The binder covers a surface of the target built from strands and neighboring loops, where aromatic and aliphatic side chains lie among several charged ones. The target is a DUF4369 domain-containing protein from Chryseobacterium, and the binder is a nanobody.

Target sequence: MTKKIIGIFVVLLFYPLSAQQATALSYSGGQLSTGGTLFKVDSPSSKRGLSYDEIQGTPYLNKTFSKASFIISDKVNVETAPARYNAYSDNIEFKRGDEVLALLSDNPFTRVEFSDTNQILVKLNIDDDLKGYFFEIVKDKNSLYKKVIAKFNDFVPAANSYAMDRPANFNILNPTYYINTEKGFIKRPNNKREIIDQFPEKKAALNFFFKENKIRFDKEEDLKKLVIFLNQ

Starting nanobody: QWQLVESGGGLVQAGGSLRLSCTASGFTVSTALTGWYRQTAGNEREWVAFISKKGELFYADSVKGRFTISRDNAKNTVYLQMNSLKPEDTAVYYCAAWSFEYGRSSWGQGTPVTVSS

Numbering is sequential along each chain and follows no antibody scheme. Every structure and outcome here is a prediction, and none rests on a binding measurement.

At the start, the binder's CDR3 loop lies across target F70, F94, L103, P108 and F109. CDR1 meets target I72 and F109, and CDR2 reaches target V76, V78, E79 and P108. Each round mutates the running best, beginning with this design.

## Round 1: G103K

What does G103K in CDR3 do? It is predicted to weaken binding greatly. The binder's glycine only grazes target Q31, L32, R96 and L104, and with lysine the nanobody has no reliable placement. A long, positive side chain may be unwelcome near target R96, or the loop may need glycine's flexibility. The starting design remains the running best.

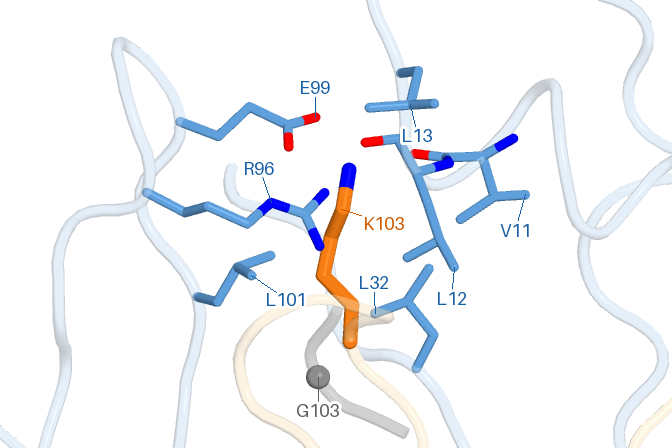
G103K is laid onto the earlier pose, with the old residue gray, the new one orange and target residues, including L32, R96 and L101, blue. Each close-up shows one of several predicted models, with close polar atoms joined by dashes; the discussion ignores those that don't recur across predictions.

## Round 2: F100Y

How does F100Y in CDR3 fare? It brings a large predicted loss and is dropped. The binder's phenylalanine nestles among target F70, E79, A81, F94, L103 and F109, whereas the tyrosine variant cannot be positioned with confidence. Tyrosine adds only a hydroxyl, which suggests that this mostly nonpolar pocket lacks the room or a hydrogen-bond partner for it.

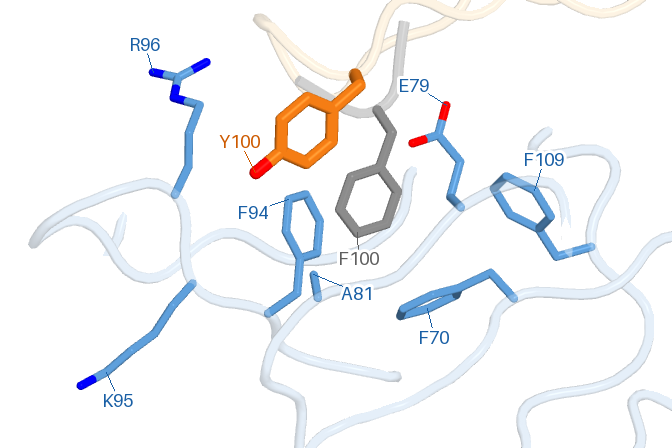
F100Y is overlaid on the earlier pose near target F70, E79, F94 and F109.

## Round 3: K53P

What follows from K53P in CDR2? The modelled interface deteriorates, so lysine stays. Binder K53 forms a salt bridge with target E79, and the variant has no dependable pose. Proline both removes the charge and restricts the backbone, so the cause could be a distorted loop as easily as a missing ion pair.

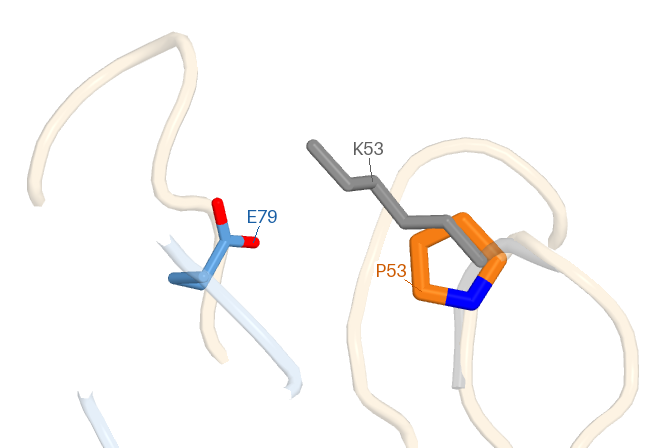
K53P is superimposed on the earlier pose beside target E79.

## Round 4: S105A

What is the effect of S105A in CDR3? It is predicted to strengthen binding and joins the running best. The serine's hydrogen bond to target D106 gives way to faint alanine contacts with target Y27, S28 and L104.

The nanobody also moves. Binder Y37 gains a hydrogen bond to the backbone of target D106, and binder F58 reaches target I72. Meanwhile, binder W107 loses its hydrogen bond to D106, and binder W47 leaves target S73. The benefit may come from this new seating more than from the alanine's own contacts.

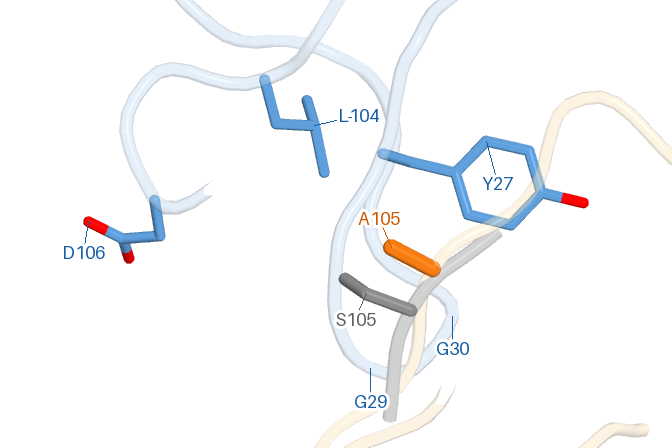
S105A is shown with target Y27, L104 and D106.

## Round 5: F100W

How does the design respond to F100W in CDR3? The mutation is predicted to be strongly deleterious and is discarded. In the running best, phenylalanine still occupies the pocket around target F70, F94 and F109, but no trustworthy arrangement emerges with tryptophan. Its fused rings are probably too bulky for the space.

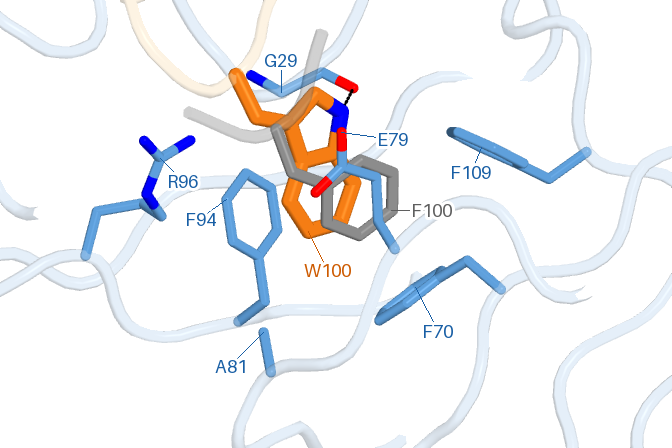
F100W appears with target F70, E79, F94, R96 and F109.

## Round 6: F50P

Does F50P in CDR2 help or hurt? The result is a predicted loss, and F50 is retained. Phenylalanine rests against target P108, while proline meets target I72 in a shifted pose. Binder L33 picks up P108, and binder W98 trades target N107 for L103 and F109. These replacements apparently fail to offset the missing ring, or proline may strain the binder's strand.

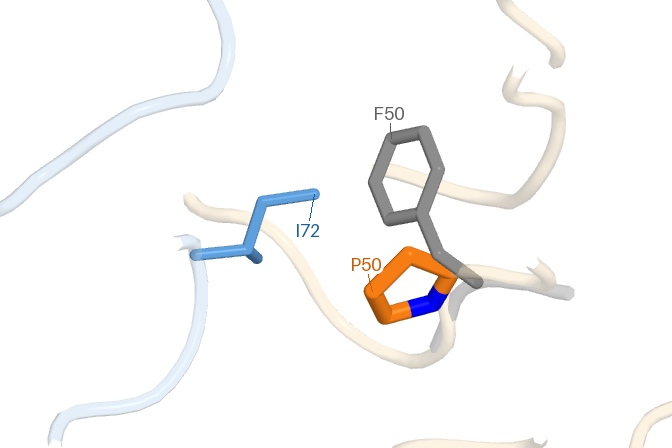
F50P is shown by target I72, with the old binder laid onto the new pose.

## Round 7: F58V, W98V and F100H

What happens when F58V in CDR2 is combined with W98V and F100H in CDR3? The modelled interface deteriorates sharply, and none is kept. Beforehand, binder F58 covers target I72, V76 and V78, binder W98 lies along target L104, D106, N107 and P108, and binder F100 fills its pocket. Afterward, the binder's position is uncertain. Losing so much nonpolar surface is a plausible cause, but no single mutation can be blamed.

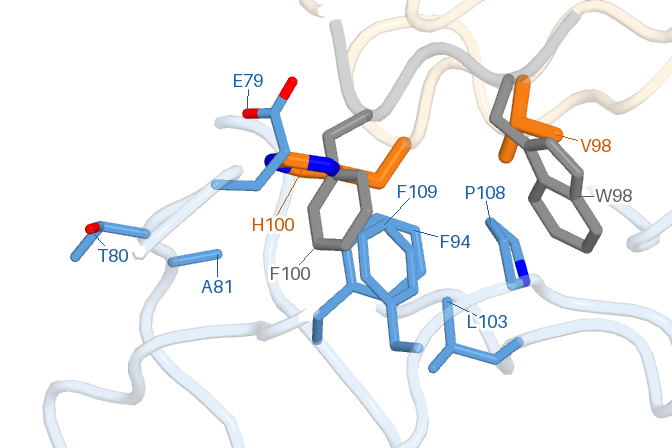
F100H and W98V are laid onto the earlier pose near target E79, F94, P108 and F109.

## Round 8: F100Y

What does F100Y do now that the binder carries S105A? It is again predicted to weaken binding greatly, leaving the running best unchanged. Phenylalanine has the same pocket partners as before, including target F70, F94 and F109, and tyrosine again yields no convincing complex. The repeat suggests that the hydroxyl suits this pocket poorly in either background.

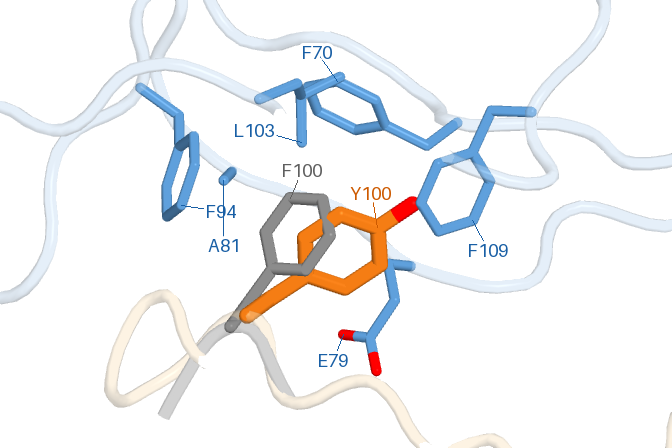
F100Y is superimposed on the earlier pose among target F70, A81, F94, L103 and F109.

## Round 9: W98R

Where does W98R in CDR3 lead? It leads to a large predicted loss and is set aside. Tryptophan spreads over the target loop at L104, D106, N107 and P108. Arginine could in principle pair with target D106, yet the variant finds no reliable pose. A broad ring surface seems to matter more here than a complementary charge.

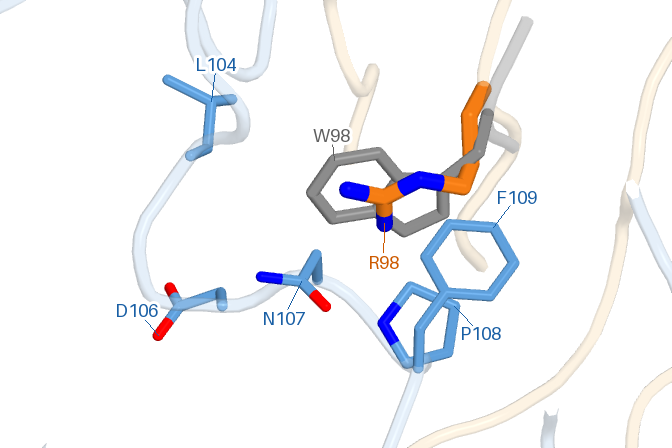
W98R is overlaid on the earlier pose beside target L104, D106, N107 and P108.

## Round 10: W98T

How does W98T fare at the same position? It too is predicted to be strongly deleterious, so tryptophan stays. The contacts with target L104 and D106 through P108 give way to an uncertain placement. Threonine is probably too short to span this loop, which fits the idea that the site needs a large, flat side chain.

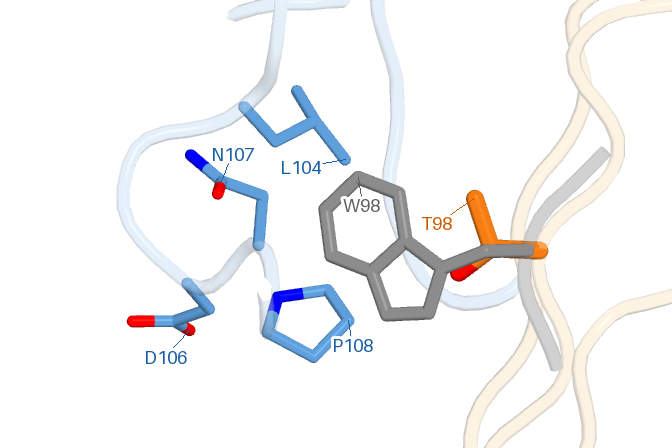
W98T is laid onto the earlier pose with target L104, D106, N107 and P108.

## Round 11: F100S

What comes of F100S in CDR3? Predicted binding weakens greatly, and the mutation is rejected. Phenylalanine presses against nonpolar target residues such as F70, F94, L103 and F109, while the serine variant cannot be placed reliably. A small, polar side chain would likely leave this pocket mostly empty.

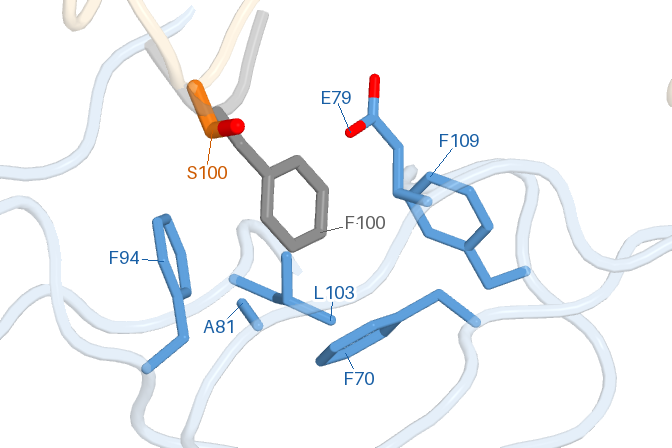
F100S is set onto the earlier pose amid target F70, F94, L103 and F109.

## Round 12: F58A

What does F58A in CDR2 change? The modelled interface improves, and this variant becomes the running best. Phenylalanine contacts target I72, V76 and V78, and alanine keeps I72 and V76 as the pose adjusts. Reduced contact does not itself explain the gain, though removing the ring may let the nanobody settle more comfortably against the target's strands.

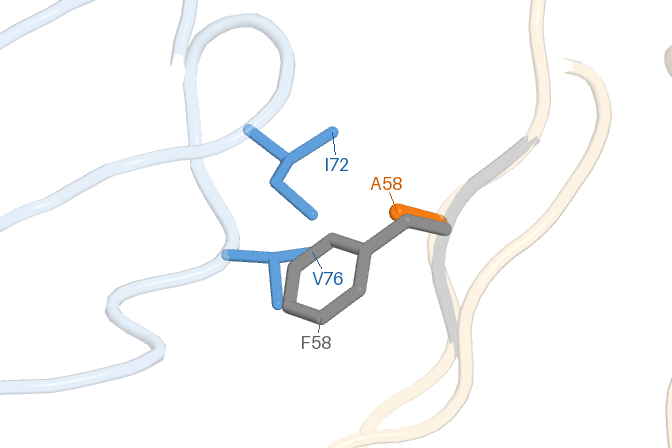
F58A appears beside target I72 and V76, with the old binder laid onto the new pose.

## Round 13: S52T, K54D and F100L

How do S52T and K54D in CDR2 fare together with F100L in CDR3? The combination is predicted to be beneficial, and all three are carried forward. Binder T52 brushes target V76 and V78, where serine had no consistent contact, and position 54 has no stable partner before or after. Leucine retains target F70, E79, F94 and F109, gives up L25, A81 and L103, and adds a backbone hydrogen bond to E79.

Binder E101 also gains a backbone hydrogen bond to target E79, although their negative charges draw close. Binder K53 loses its salt bridge with E79, and binder L33 leaves target I72. Leucine may keep the pocket nonpolar while letting the backbone approach, but its share of the gain cannot be separated from the others.

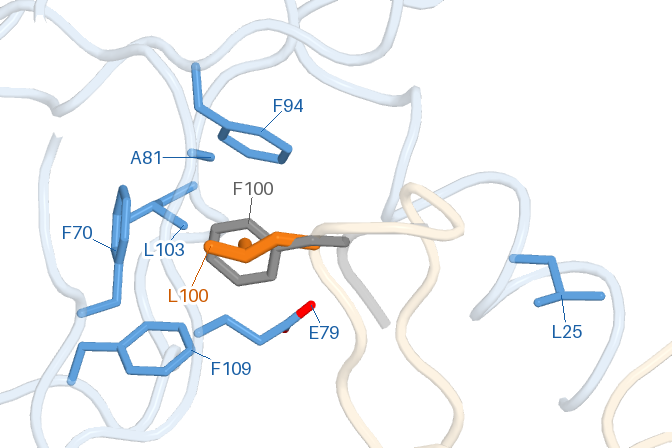
F100L is shown with target F70, E79, F94, L103 and F109.

## Round 14: L33I

What is the effect of L33I in CDR1? It is predicted to weaken binding greatly, and leucine is kept. Leucine contacts target V78 and F109, and isoleucine adds I72 in an altered pose. Binder K53 regains its salt bridge with target E79, but binder W47 leaves target S73. Binder E101 loses its backbone hydrogen bond to E79, along with the close approach of their like charges.

This mixed exchange does not account for so large a loss. Isoleucine branches nearer the backbone and may disturb how the loops sit.

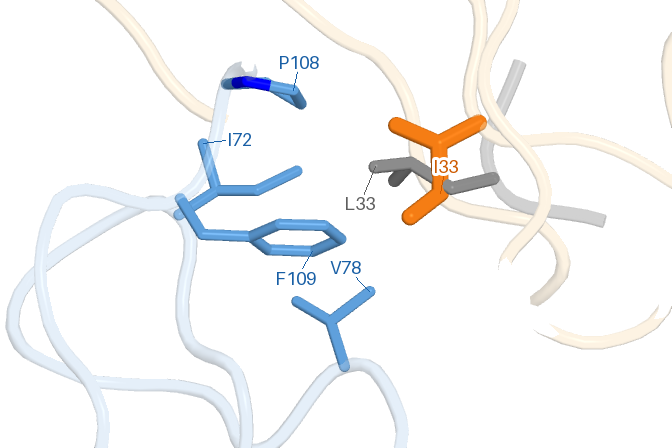
L33I is drawn with target I72, V78, P108 and F109.

## Round 15: Y102E

How does the design respond to Y102E in CDR3? There is a predicted gain, and the mutation enters the running best. Tyrosine only skims target R96, whereas glutamate makes a backbone hydrogen bond to it. The pose shifts, and binder framework residue R45 forms a salt bridge with target D106. Both new links may contribute, and a negative side chain plausibly suits the vicinity of R96 even without a salt bridge to it.

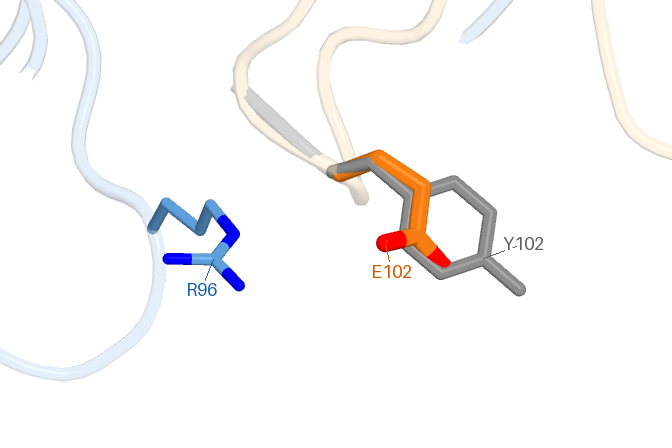
Y102E is shown next to target R96.

## Round 16: S106Y

What follows from S106Y in CDR3? The modelled interface deteriorates severely, so serine remains. It makes only glancing contact with target Q21, and the tyrosine variant has no well-defined placement. The contacts offer little explanation, although a large ring might crowd the target or reshape CDR3.

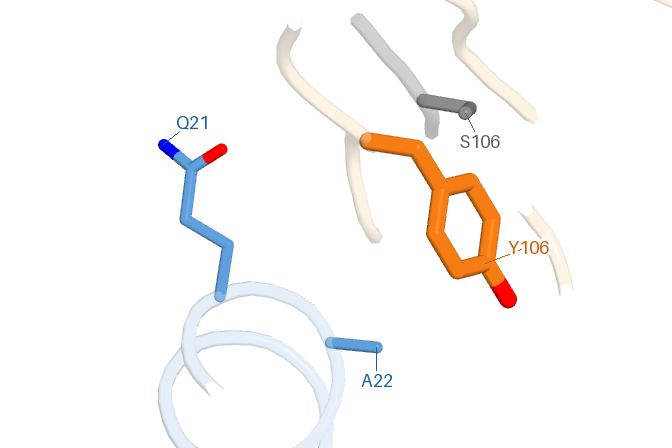
S106Y is overlaid on the earlier pose near target Q21 and A22.

## What this target wants

The best design overall comes from round 15 and carries S52T, K54D, F58A, F100L, Y102E and S105A. Its interface is modelled with confidence and represents a large predicted gain over the start.

Final nanobody: QWQLVESGGGLVQAGGSLRLSCTASGFTVSTALTGWYRQTAGNEREWVAFITKDGELAYADSVKGRFTISRDNAKNTVYLQMNSLKPEDTAVYYCAAWSLEEGRASWGQGTPVTVSS

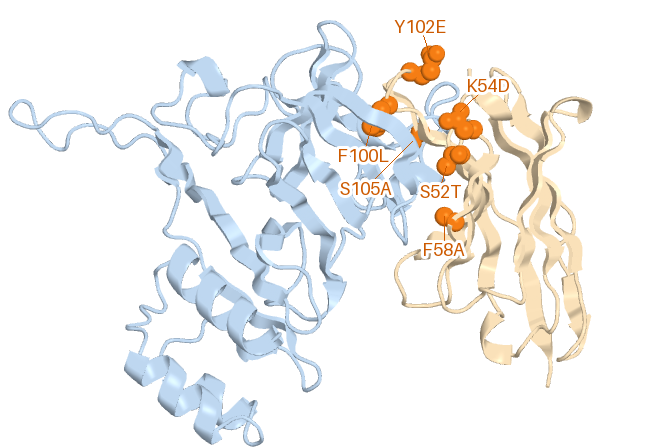
The whole final complex shows the target in pale blue, the binder in pale orange and the side chains that differ from the start as orange spheres.

The predictions favor a closely fitted nonpolar center. Binder position 100 suits leucine or phenylalanine against target F70, F94 and F109, and position 98 suits tryptophan across the target loop from L104 to P108. Binder L33, W47 and F50 extend this contact over target I72, V78, P108 and F109. Small residues are favored elsewhere, with alanine at binder positions 58 and 105, glycine at 103 and serine at 106.

Polar links complete the modelled interface. Binder L100, E101 and E102 make backbone hydrogen bonds to target E79 or R96, while framework Y37 and R45 hold target D106. The salt bridge from binder K53 appears dispensable in this arrangement.

The predictions argue against polar or oversized side chains at binder position 100, arginine or threonine at 98, proline at 50 or 53, lysine at 103 and tyrosine at 106. Even isoleucine at 33 is strongly disfavored, so similar chemistry and added contacts do not guarantee a predicted gain.